Target, the addiction module toxin RelE from Sphingobacteriales: MHLEFLITEPFDNDMKSLLPVLQKRIKKTINSISGSLLNGKDKFTGRASMPHSFNLKDGLTSSLYLVEVGEGKKMIVAVDDDPIFDKLSLTLFRLVDNEKGDSVYKEIGQRLYKNQGLLK
Starting antibody, heavy and light variable domains: VH: QVQLVQSGSELKKPGASVRISCKASGYNAMNNALNWVRQAPGQGLEWMGWIYFYIEQITYAQAFTGRFVFSLDTSVNTAYLQINSLEAGDTAVYYCARSIKEERGALDYWGQGTLVTVSS VL: QSALTQPPSASGSPGQSVTISCTGTSSDSGRLRTISWYQQHPGSAPKLIIYEVSKKPSGVPDRFSGSKSGNTASLTVSGLQAEDEADYYCSSPGGINTMVFGGGTKLTVL

Structure prediction before any mutation:
């Protein structure tokens, strides 16, 4: 089992808006807390939440998390299990201020699942 | 054109250190990992570990968790392998190699290799 | 930790077919979900010839093919040519966040 990071252009743009020292601290935190997914510990060392439910077809559940990453920031990330390659894929969608986390999480989830045809 | 260009061969004495460089060009490294692979004379390939450029995630194979140090300079798209306290058994060709985006374990572009010779 | 076993050598005559096996341990059968193969000529870096069990990068001849059954992957080289004489390595994901190479197979074209 290995961990894969898929960085989106919006996430990279969010990161690039920060001072370099903050970028380095946040990247270190993301590496540290993501390792817990491989060790069977609490998801993202207890920093993850799902502040909104999505009404998905066929009994599917969301894989989208809102994760505290320090420096007053949260990330929106999808965690997808890929049993063919024995990996977990983390798609990093946005890096936002703490107070925007819930609203951006909802926006990203609705757009993601609408585009996939998964909303009821 | 994807290229991985490594620094030249090194002749060292036991107890010294060496730093091998691998300059990546011709692609956006944001979602790619770079691997280090060792091949001792007449022997097979040994995976030493990898580094993800963007998130700066480093993983070492168990046998290489001590004297071997991966680092990178993202400003010049260059990865480094430092080997400390060199031993005669470190004599080998050291390759850097890029993982494909879809599968970290598939290495589609290789550097030319750097021969490190350790002799008294 | 997972290991990949290859025969140390294989041989065939020009125009013949040869198959090189790559077997994981039975306790690690899930780690053979995907396999890559590399060709290495003396003095050169390895070259990726198969990934995702059976897919070929651009420029790899059609005579190279890959397959998997259970815990064993196979590289088949048909229509053997002198230039196919090389060392061949398989690779797959290892333990947590790692990968592993097989021990290698020296292919001789007789």
């Amino acid at each position: 089992m290995h961990l894969e990071f898929l960085i989106t252009e919006p996430f990279d743009n969010d990161m690039k808006s920060l001072l370099p020292v903050l970028q380095k601290r946040i990247k270190k935190t993301i590496n540290s807390i993501s390792g817990s997914l491989l060790n069977g510990k609490d998801k993202f060392t207890g920093r993850a939440s799902m502040p909104h439910s999505f009404n998905l077809k066929d009994g599917l559940t969301s894989s989208l998390y809102l994760v505290e990453v320090g420096e007053g920031k949260k990330m929106i990330v999808a965690v997808d299990d890929d049993p063919i390659f024995d990996k977990l894929s983390l798609t990093l969608f946005r890096l936002v201020d703490n107070e925007k986390g819930d609203s951006v999480y909802k926006e990203i989830g609705q757009r993601l699942y609408k585009n996939q045809g998964l909303l009821k | 054109q994807v290229q991985l260009v490594q620094s030249g061969s090194e002749l060292k004495k036991p107890g010294a250190s060496v730093r091998i460089s691998c300059k990546a060009s011709g692609y956006n490294a944001m979602n790619n990992a770079l691997n280090w692979v060792r091949q001792a004379p007449g022997q097979g390939l040994e995976w030493m570990g990898w580094i993800y450029f963007y998130i700066e995630q480093i993983t070492y194979a168990q046998a290489f968790t001590g004297r071997f140090v991966f680092s990178l300079d993202t400003s010049v798209n260059t990865a480094y392998l430092q080997i400390n306290s060199l031993e005669a058994g470190d004599t080998a060709v050291y390759y850097c190699a890029r993982s494909i985006k879809e599968e970290r374990g598939a290495l589609d572009y290789w550097g030319q290799g750097t021969l490190v010779t350790v002799s008294s | 930790q997972s290991a990949l076993t290859q025969p140390p050598s294989a041989s065939g005559s020009p125009g013949q077919s040869v198959t090189i096996s790559c077997t994981g341990t039975s306790s690690d059968s899930g780690r053979l979900r995907t396999i890559s193969w590399y060709q290495q000529h003396p003095g050169s870096a390895p070259k990726l010839i198969i990934y995702e069990v059976s897919k070929k990068p651009s420029g790899v001849p059609d005579r190279f093919s890959g397959s998997k059954s259970g815990n064993t992957a196979s590289l088949t080289v048909s229509g053997l040519q002198a230039e196919d004489e090389a060392d061949y390595y398989c690779s797959s994901p290892g333990g947590i966040n790692t990968m592993v190479f097989g021990g290698g197979t020296k292919l001789t074209v007789l």

Every structure and every effect on binding described here was computed, not measured in a laboratory.

The first design carried the heavy-chain substitution N31→S, in CDR-H1 (residues are numbered straight along each chain). It was predicted to leave binding about where it was, so the starting antibody stayed the baseline. Heavy N31 had rested against the target's L6 and I7, and its side chain had hydrogen-bonded to the backbone of I7. The smaller serine kept no lasting contact with the target. Elsewhere, the backbone of heavy R104 gained a hydrogen bond to the target's E4, which may have offset part of the loss.

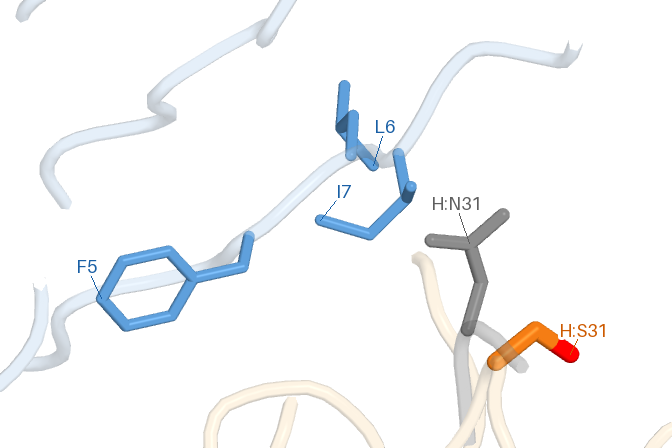
Heavy N31→S, with the old side chain in gray, the new one in orange and the target's F5, L6 and I7 in blue. In every panel, a dashed line is a polar contact in that particular model; some don't hold up in repeat predictions, and the text doesn't count them.

Next came light N97→L, in CDR-L3, which was predicted to diminish binding severely; the baseline did not change. Light N97 had paired backbone to backbone with the target's M1, lain against H2 and L38, and used its side chain to hydrogen-bond to the backbone of L3. Leucine kept the M1 pairing and the contact with L38 but lost the other two. The likely reason is that leucine's nonpolar side chain cannot form the hydrogen bond to L3.

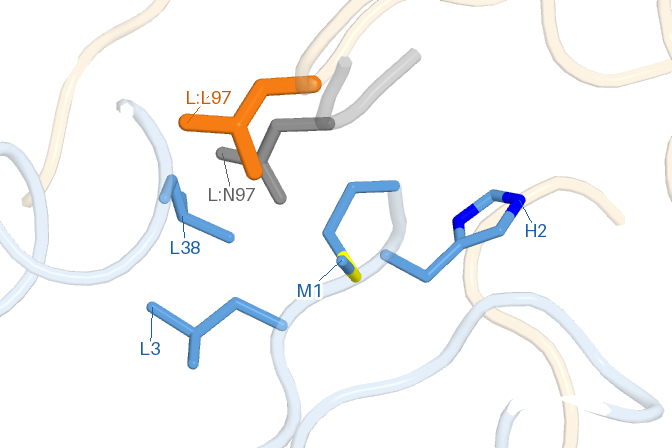
Light N97→L beside the target's M1, H2, L3 and L38.

The third design tested heavy R104→L, in CDR-H3. Binding was predicted to be much the same, and the baseline was kept. Heavy R104 had touched the target's H2 and hydrogen-bonded through its side chain to the backbone of L3. Leucine still touched H2 but gave up the hydrogen bond. At the same time, heavy E102 came to rest on the target's F85, and light R31 formed a salt bridge with D86. These gains may have made up for what was lost.

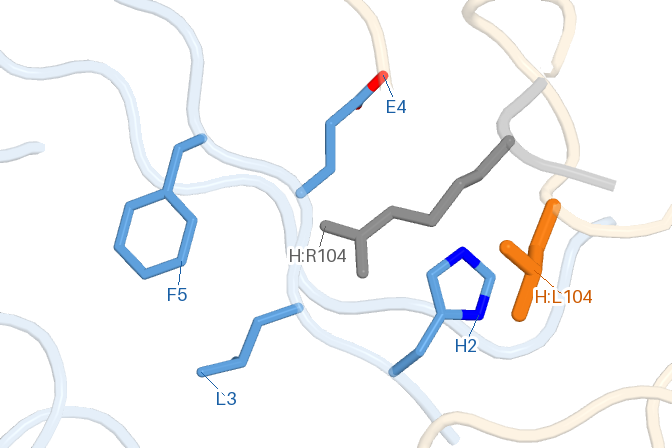
Heavy R104→L beside the target's H2, L3, E4 and F5.

Heavy Y54→Q, in CDR-H2, was predicted to diminish binding drastically, and the baseline stood. Heavy Y54 had been one of the busiest residues in the interface: it lay against the target's I7, F11, D12 and K27, its side chain hydrogen-bonded to D12, and its backbone hydrogen-bonded to K27. With glutamine, the modelling gave no reliable placement of the antibody, so there are no new contacts to compare. Glutamine is polar but has no aromatic ring, and the loss of that ring probably mattered.

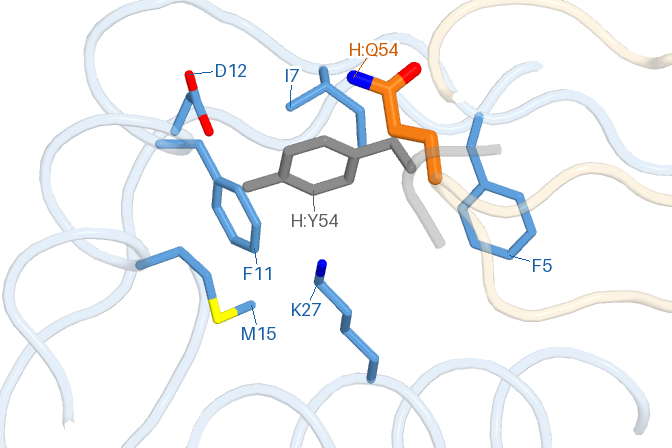
Heavy Y54→Q, laid onto the earlier design's pose, with the target's F5, I7, F11, D12, M15 and K27.

Two positions earlier in CDR-H2, heavy Y52→F was predicted to boost binding, and this design became the new baseline. Heavy Y52 had rested against the target's E4 and F5; phenylalanine kept only F5. The substitution removes one hydroxyl group and leaves a fully nonpolar ring, which may suit the aromatic F5 better than the acidic E4. Other contacts shifted too. The backbone of heavy R104 gained a hydrogen bond to E4 and light P93 reached H2, while heavy I55 lost its contact with I30 and its backbone hydrogen bond to N31.

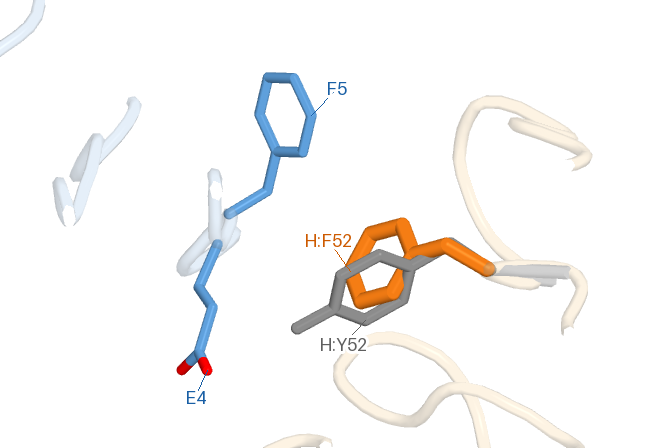
Heavy Y52→F beside the target's E4 and F5.

In the following design, heavy I55→Y, also in CDR-H2, was predicted to diminish binding severely, so the phenylalanine design remained the baseline. Heavy I55 had sat against the target's F5, K27 and N31. Tyrosine left the complex without a trustworthy modelled pose, so its contacts cannot be read. A plausible cause is size, since tyrosine is much bulkier than isoleucine and also brings a polar hydroxyl.

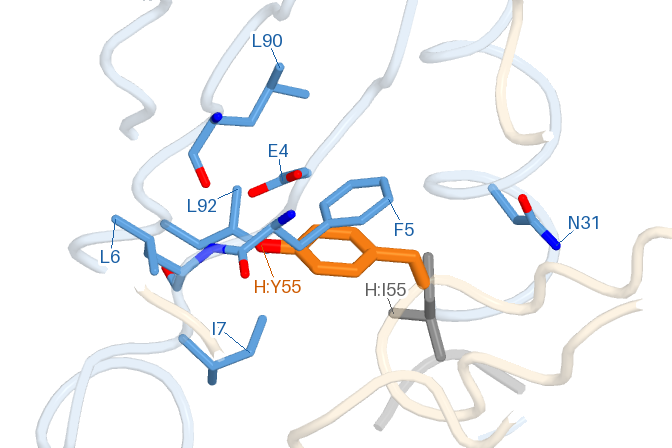
Heavy I55→Y, laid onto the earlier design's pose, with the target's E4, F5, L6, I7, N31, L90 and L92.

Heavy E103→L, in CDR-H3, was predicted to diminish binding, and it was not carried forward. On charge alone this may surprise, because heavy E103 had sat near the target's E4, a negative charge facing another. Leucine removed that repulsion but made no lasting contact of its own. Around it the loop's contacts rearranged: the backbone of heavy E102 lost its hydrogen bond to K87, and heavy R104 lost its hydrogen bonds to L3 and E4 and moved close to K87, which is also positive. Those losses probably outweighed the relief.

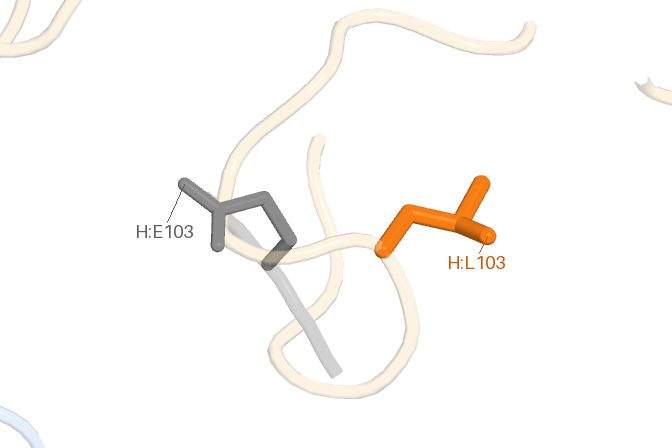
Heavy E103→L, with the old binder laid onto the new pose; no target residue is close enough to be drawn.

Heavy position 55 was then revisited with I55→L, a substitution predicted to boost binding; it gave the new baseline, now carrying F52 and L55. Heavy I55 had touched the target's F5, K27 and N31. Leucine kept F5 and K27, added I30, and exchanged its contact with N31 for a backbone hydrogen bond to that residue. Leucine and isoleucine are equally nonpolar and the same size, so the difference probably lies in side-chain shape. Light R33 also came to rest against D86.

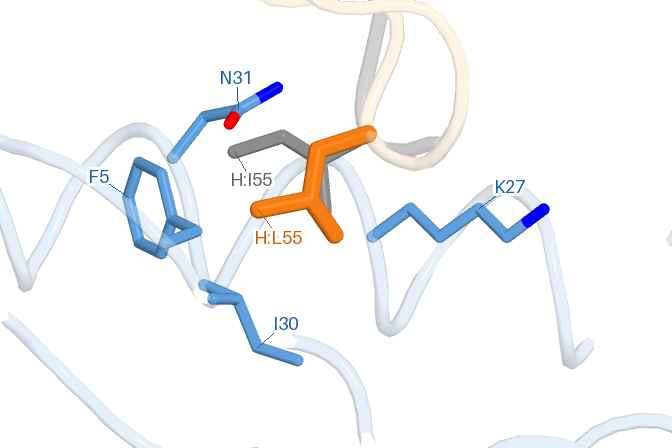
Heavy I55→L beside the target's F5, K27, I30 and N31.

The next design returned to CDR-H3 with heavy R104→K, and binding was predicted to hold steady, leaving the baseline as it was. In this baseline, heavy R104 lay against the target's E4 and hydrogen-bonded to it through its backbone. Lysine still touched E4, but its side chain now hydrogen-bonded to the backbone of L3 instead. Both side chains are long and positively charged, which fits the small effect.

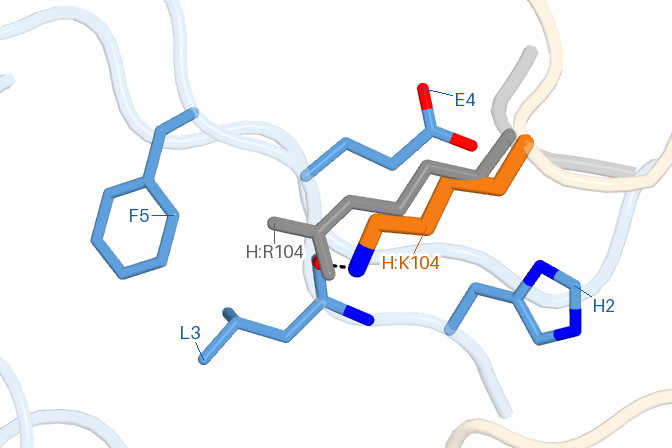
Heavy R104→K beside the target's H2, L3, E4 and F5.

On the light chain, R33→I in CDR-L1 was predicted to make no real difference, and the baseline stayed put. Light R33 had rested against the target's D86, and isoleucine made no lasting contact at all. The contact between arginine and D86 therefore seems to have contributed little, even though the two carry opposite charges.

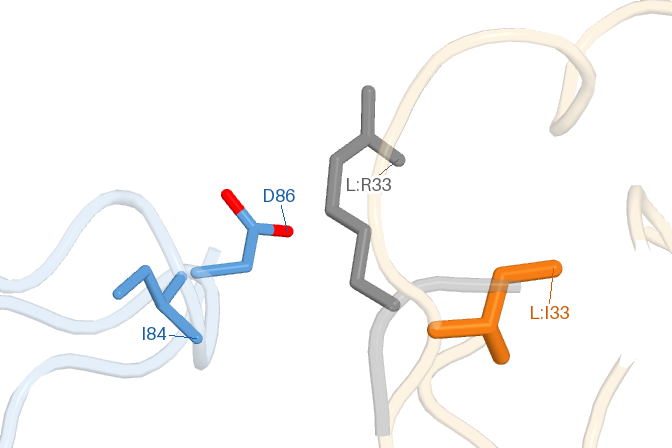
Light R33→I beside the target's I84 and D86.

The same position was tried again as light R33→N, which was predicted to diminish binding; the baseline was retained. Here the contacts point the other way at first sight, since asparagine touched the target's I84 and its side chain hydrogen-bonded to the backbone there. Farther off, however, the backbone of heavy E102 lost its hydrogen bond to K87, and heavy R104 moved close to K87, positive against positive. These changes may account for the result, but the contacts do not settle it.

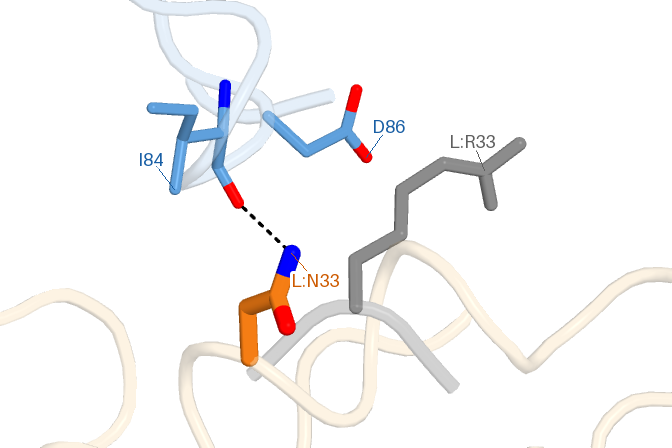
Light R33→N beside the target's I84 and D86.

Heavy G105→R, in CDR-H3, was predicted to leave binding nearly unchanged, so it was not adopted. Glycine had made no lasting contact. Arginine reached the target's H2 and hydrogen-bonded through its side chain to the backbone of F85, while light R33 lost its contact with D86. Why two new contacts brought no predicted gain is not clear from the structure; new contacts do not always pay.

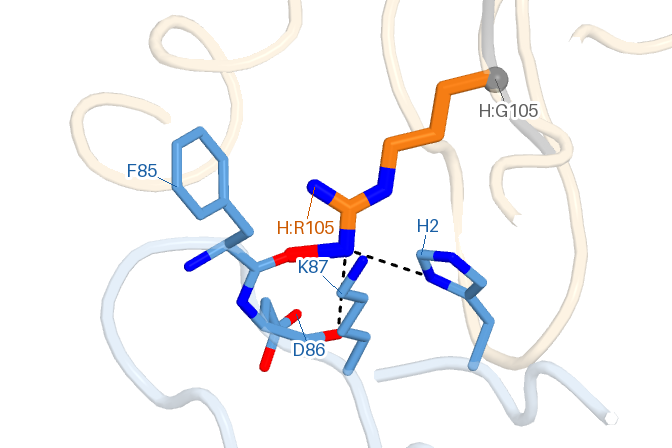
Heavy G105→R beside the target's H2, F85, D86 and K87.

A second substitution at heavy position 54, Y54→T, was predicted to diminish binding drastically, and the baseline held. Heavy Y54 was still lying against the target's I7, F11, D12 and K27, with its hydrogen bonds to D12 and K27. Threonine, like glutamine before it, left no dependable modelled pose. Threonine does have a hydroxyl group, but it is small and has no ring, so a hydroxyl alone was evidently not enough here.

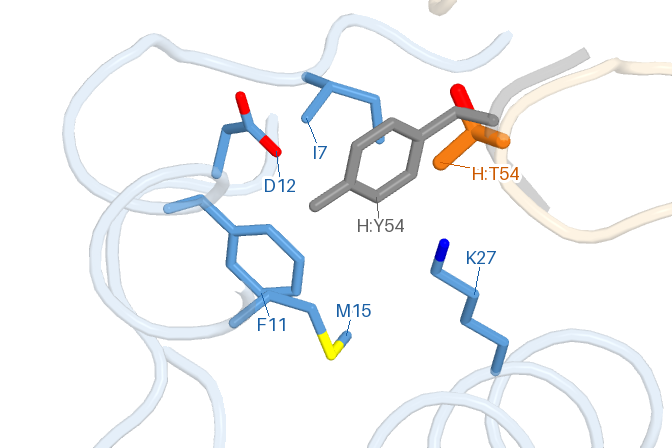
Heavy Y54→T, laid onto the earlier design's pose, with the target's I7, F11, D12, M15 and K27.

Heavy Q57→F, again in CDR-H2, was predicted to boost binding, and it became the baseline alongside F52 and L55. Heavy Q57 had touched only the target's N31. Phenylalanine spread over L3, F5, N31, S34 and G35, probably because its large nonpolar ring can cover more of this surface. Heavy L55 also gained I7, and heavy R104 formed a salt bridge with E4 while sitting close to the like-charged K87. Against that, heavy E102 lost its backbone hydrogen bond to K87, and light E52 lost its contact with F85.

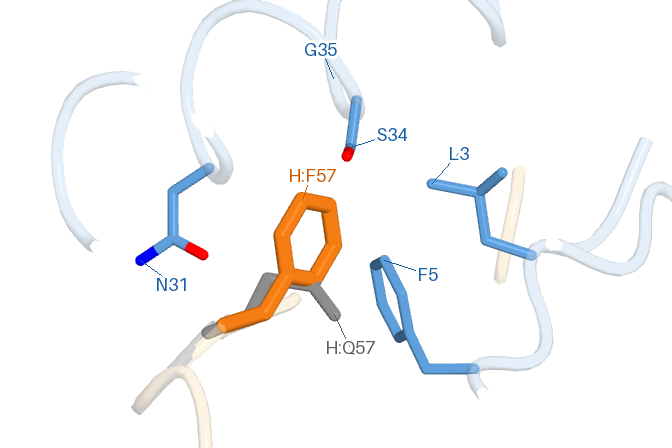
Heavy Q57→F beside the target's L3, F5, N31, S34 and G35.

In CDR-H1, heavy M30→I was predicted to have next to no effect, and the baseline was unchanged. Methionine had lain against the target's D12; isoleucine turned to I7 instead. One nonpolar side chain replaced another and one contact replaced another, which fits so small a change.

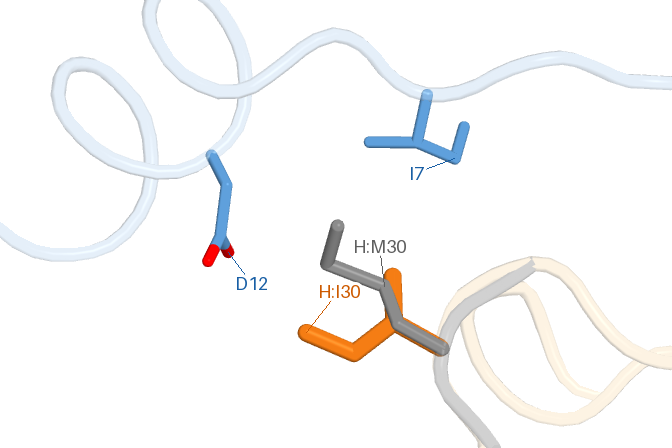
Heavy M30→I beside the target's I7 and D12.

Heavy E102→R, in CDR-H3, reversed a charge yet was predicted to keep binding at about the same level, so the baseline remained. Heavy E102 had no lasting contact in this baseline. Arginine came to rest against the target's E4, its opposite in charge. Meanwhile heavy R104 gave up its salt bridge with E4, moved away from K87, touched H2 and hydrogen-bonded through its side chain to the backbone of L3. The gains and losses may simply have balanced.

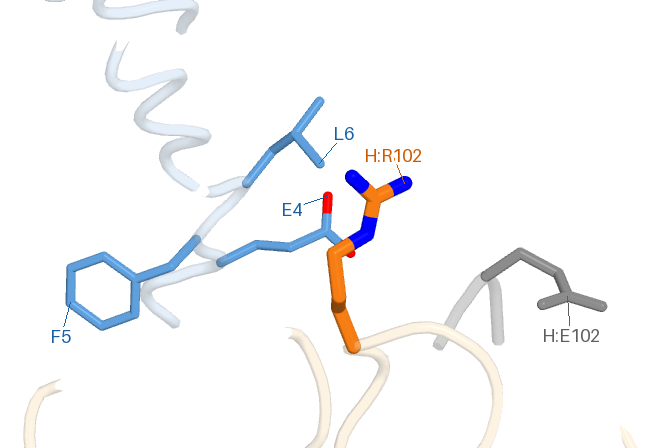
Heavy E102→R, with the old binder laid onto the new pose, beside the target's E4, F5 and L6.

Heavy K101→Q, also in CDR-H3, was likewise predicted to shift binding very little, and it was set aside. Lysine had only grazed the target's E4 and L6, and glutamine made no lasting contact. Heavy R104 lost its salt bridge with E4 as well, which suggests that this bridge added little to the predicted binding.

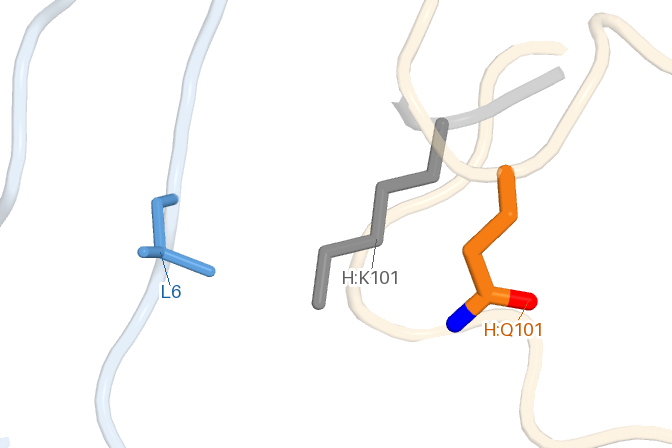
Heavy K101→Q beside the target's L6.

The best design overall was therefore the one carrying heavy Y52→F, I55→L and Q57→F, with the light chain untouched. It is predicted to bind far better than the starting antibody.

Best design, heavy and light variable domains: VH: QVQLVQSGSELKKPGASVRISCKASGYNAMNNALNWVRQAPGQGLEWMGWIFFYLEFITYAQAFTGRFVFSLDTSVNTAYLQINSLEAGDTAVYYCARSIKEERGALDYWGQGTLVTVSS VL: QSALTQPPSASGSPGQSVTISCTGTSSDSGRLRTISWYQQHPGSAPKLIIYEVSKKPSGVPDRFSGSKSGNTASLTVSGLQAEDEADYYCSSPGGINTMVFGGGTKLTVL

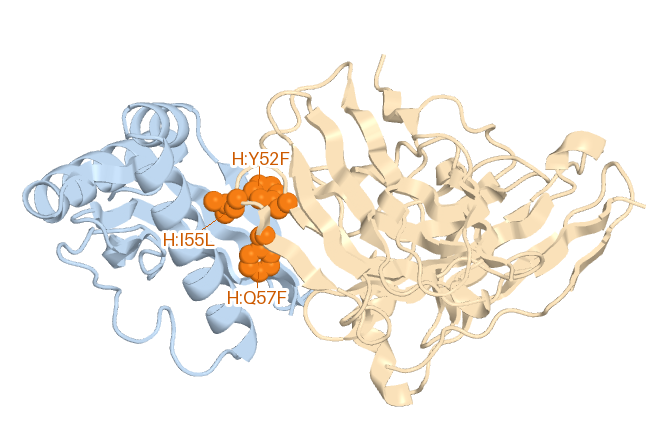
The whole final complex, with the target in pale blue, the binder in pale orange and the side chains that differ from the start as orange spheres.

The predictions favor a binder that meets this target mainly through CDR-H2. Heavy position 54 wants tyrosine: it touches I7, F11, D12 and K27, and neither glutamine nor threonine could stand in for it. Around the target's F5, nonpolar side chains did best, with phenylalanine at heavy 52 and 57 and leucine at heavy 55. Size still matters, because position 55 accepted isoleucine and leucine but not tyrosine. On the light chain, N97 is worth keeping for its side-chain hydrogen bond to the backbone of L3, and leucine is best avoided there.

CDR-H3 is harder to read. Heavy 101, 102, 104 and 105 each tolerated the substitutions tried, though some were tested in earlier baselines and might behave differently in the final one. Heavy E103 is better left alone, at least as far as leucine is concerned, despite its closeness to E4. Heavy 30 and 31 tolerated the one change tried at each. Light 33 accepted isoleucine but not asparagine, for reasons that remain uncertain. The broader lesson is to fill the nonpolar surface around F5, protect Y54 and N97, and not assume that an added polar or charged contact will improve binding.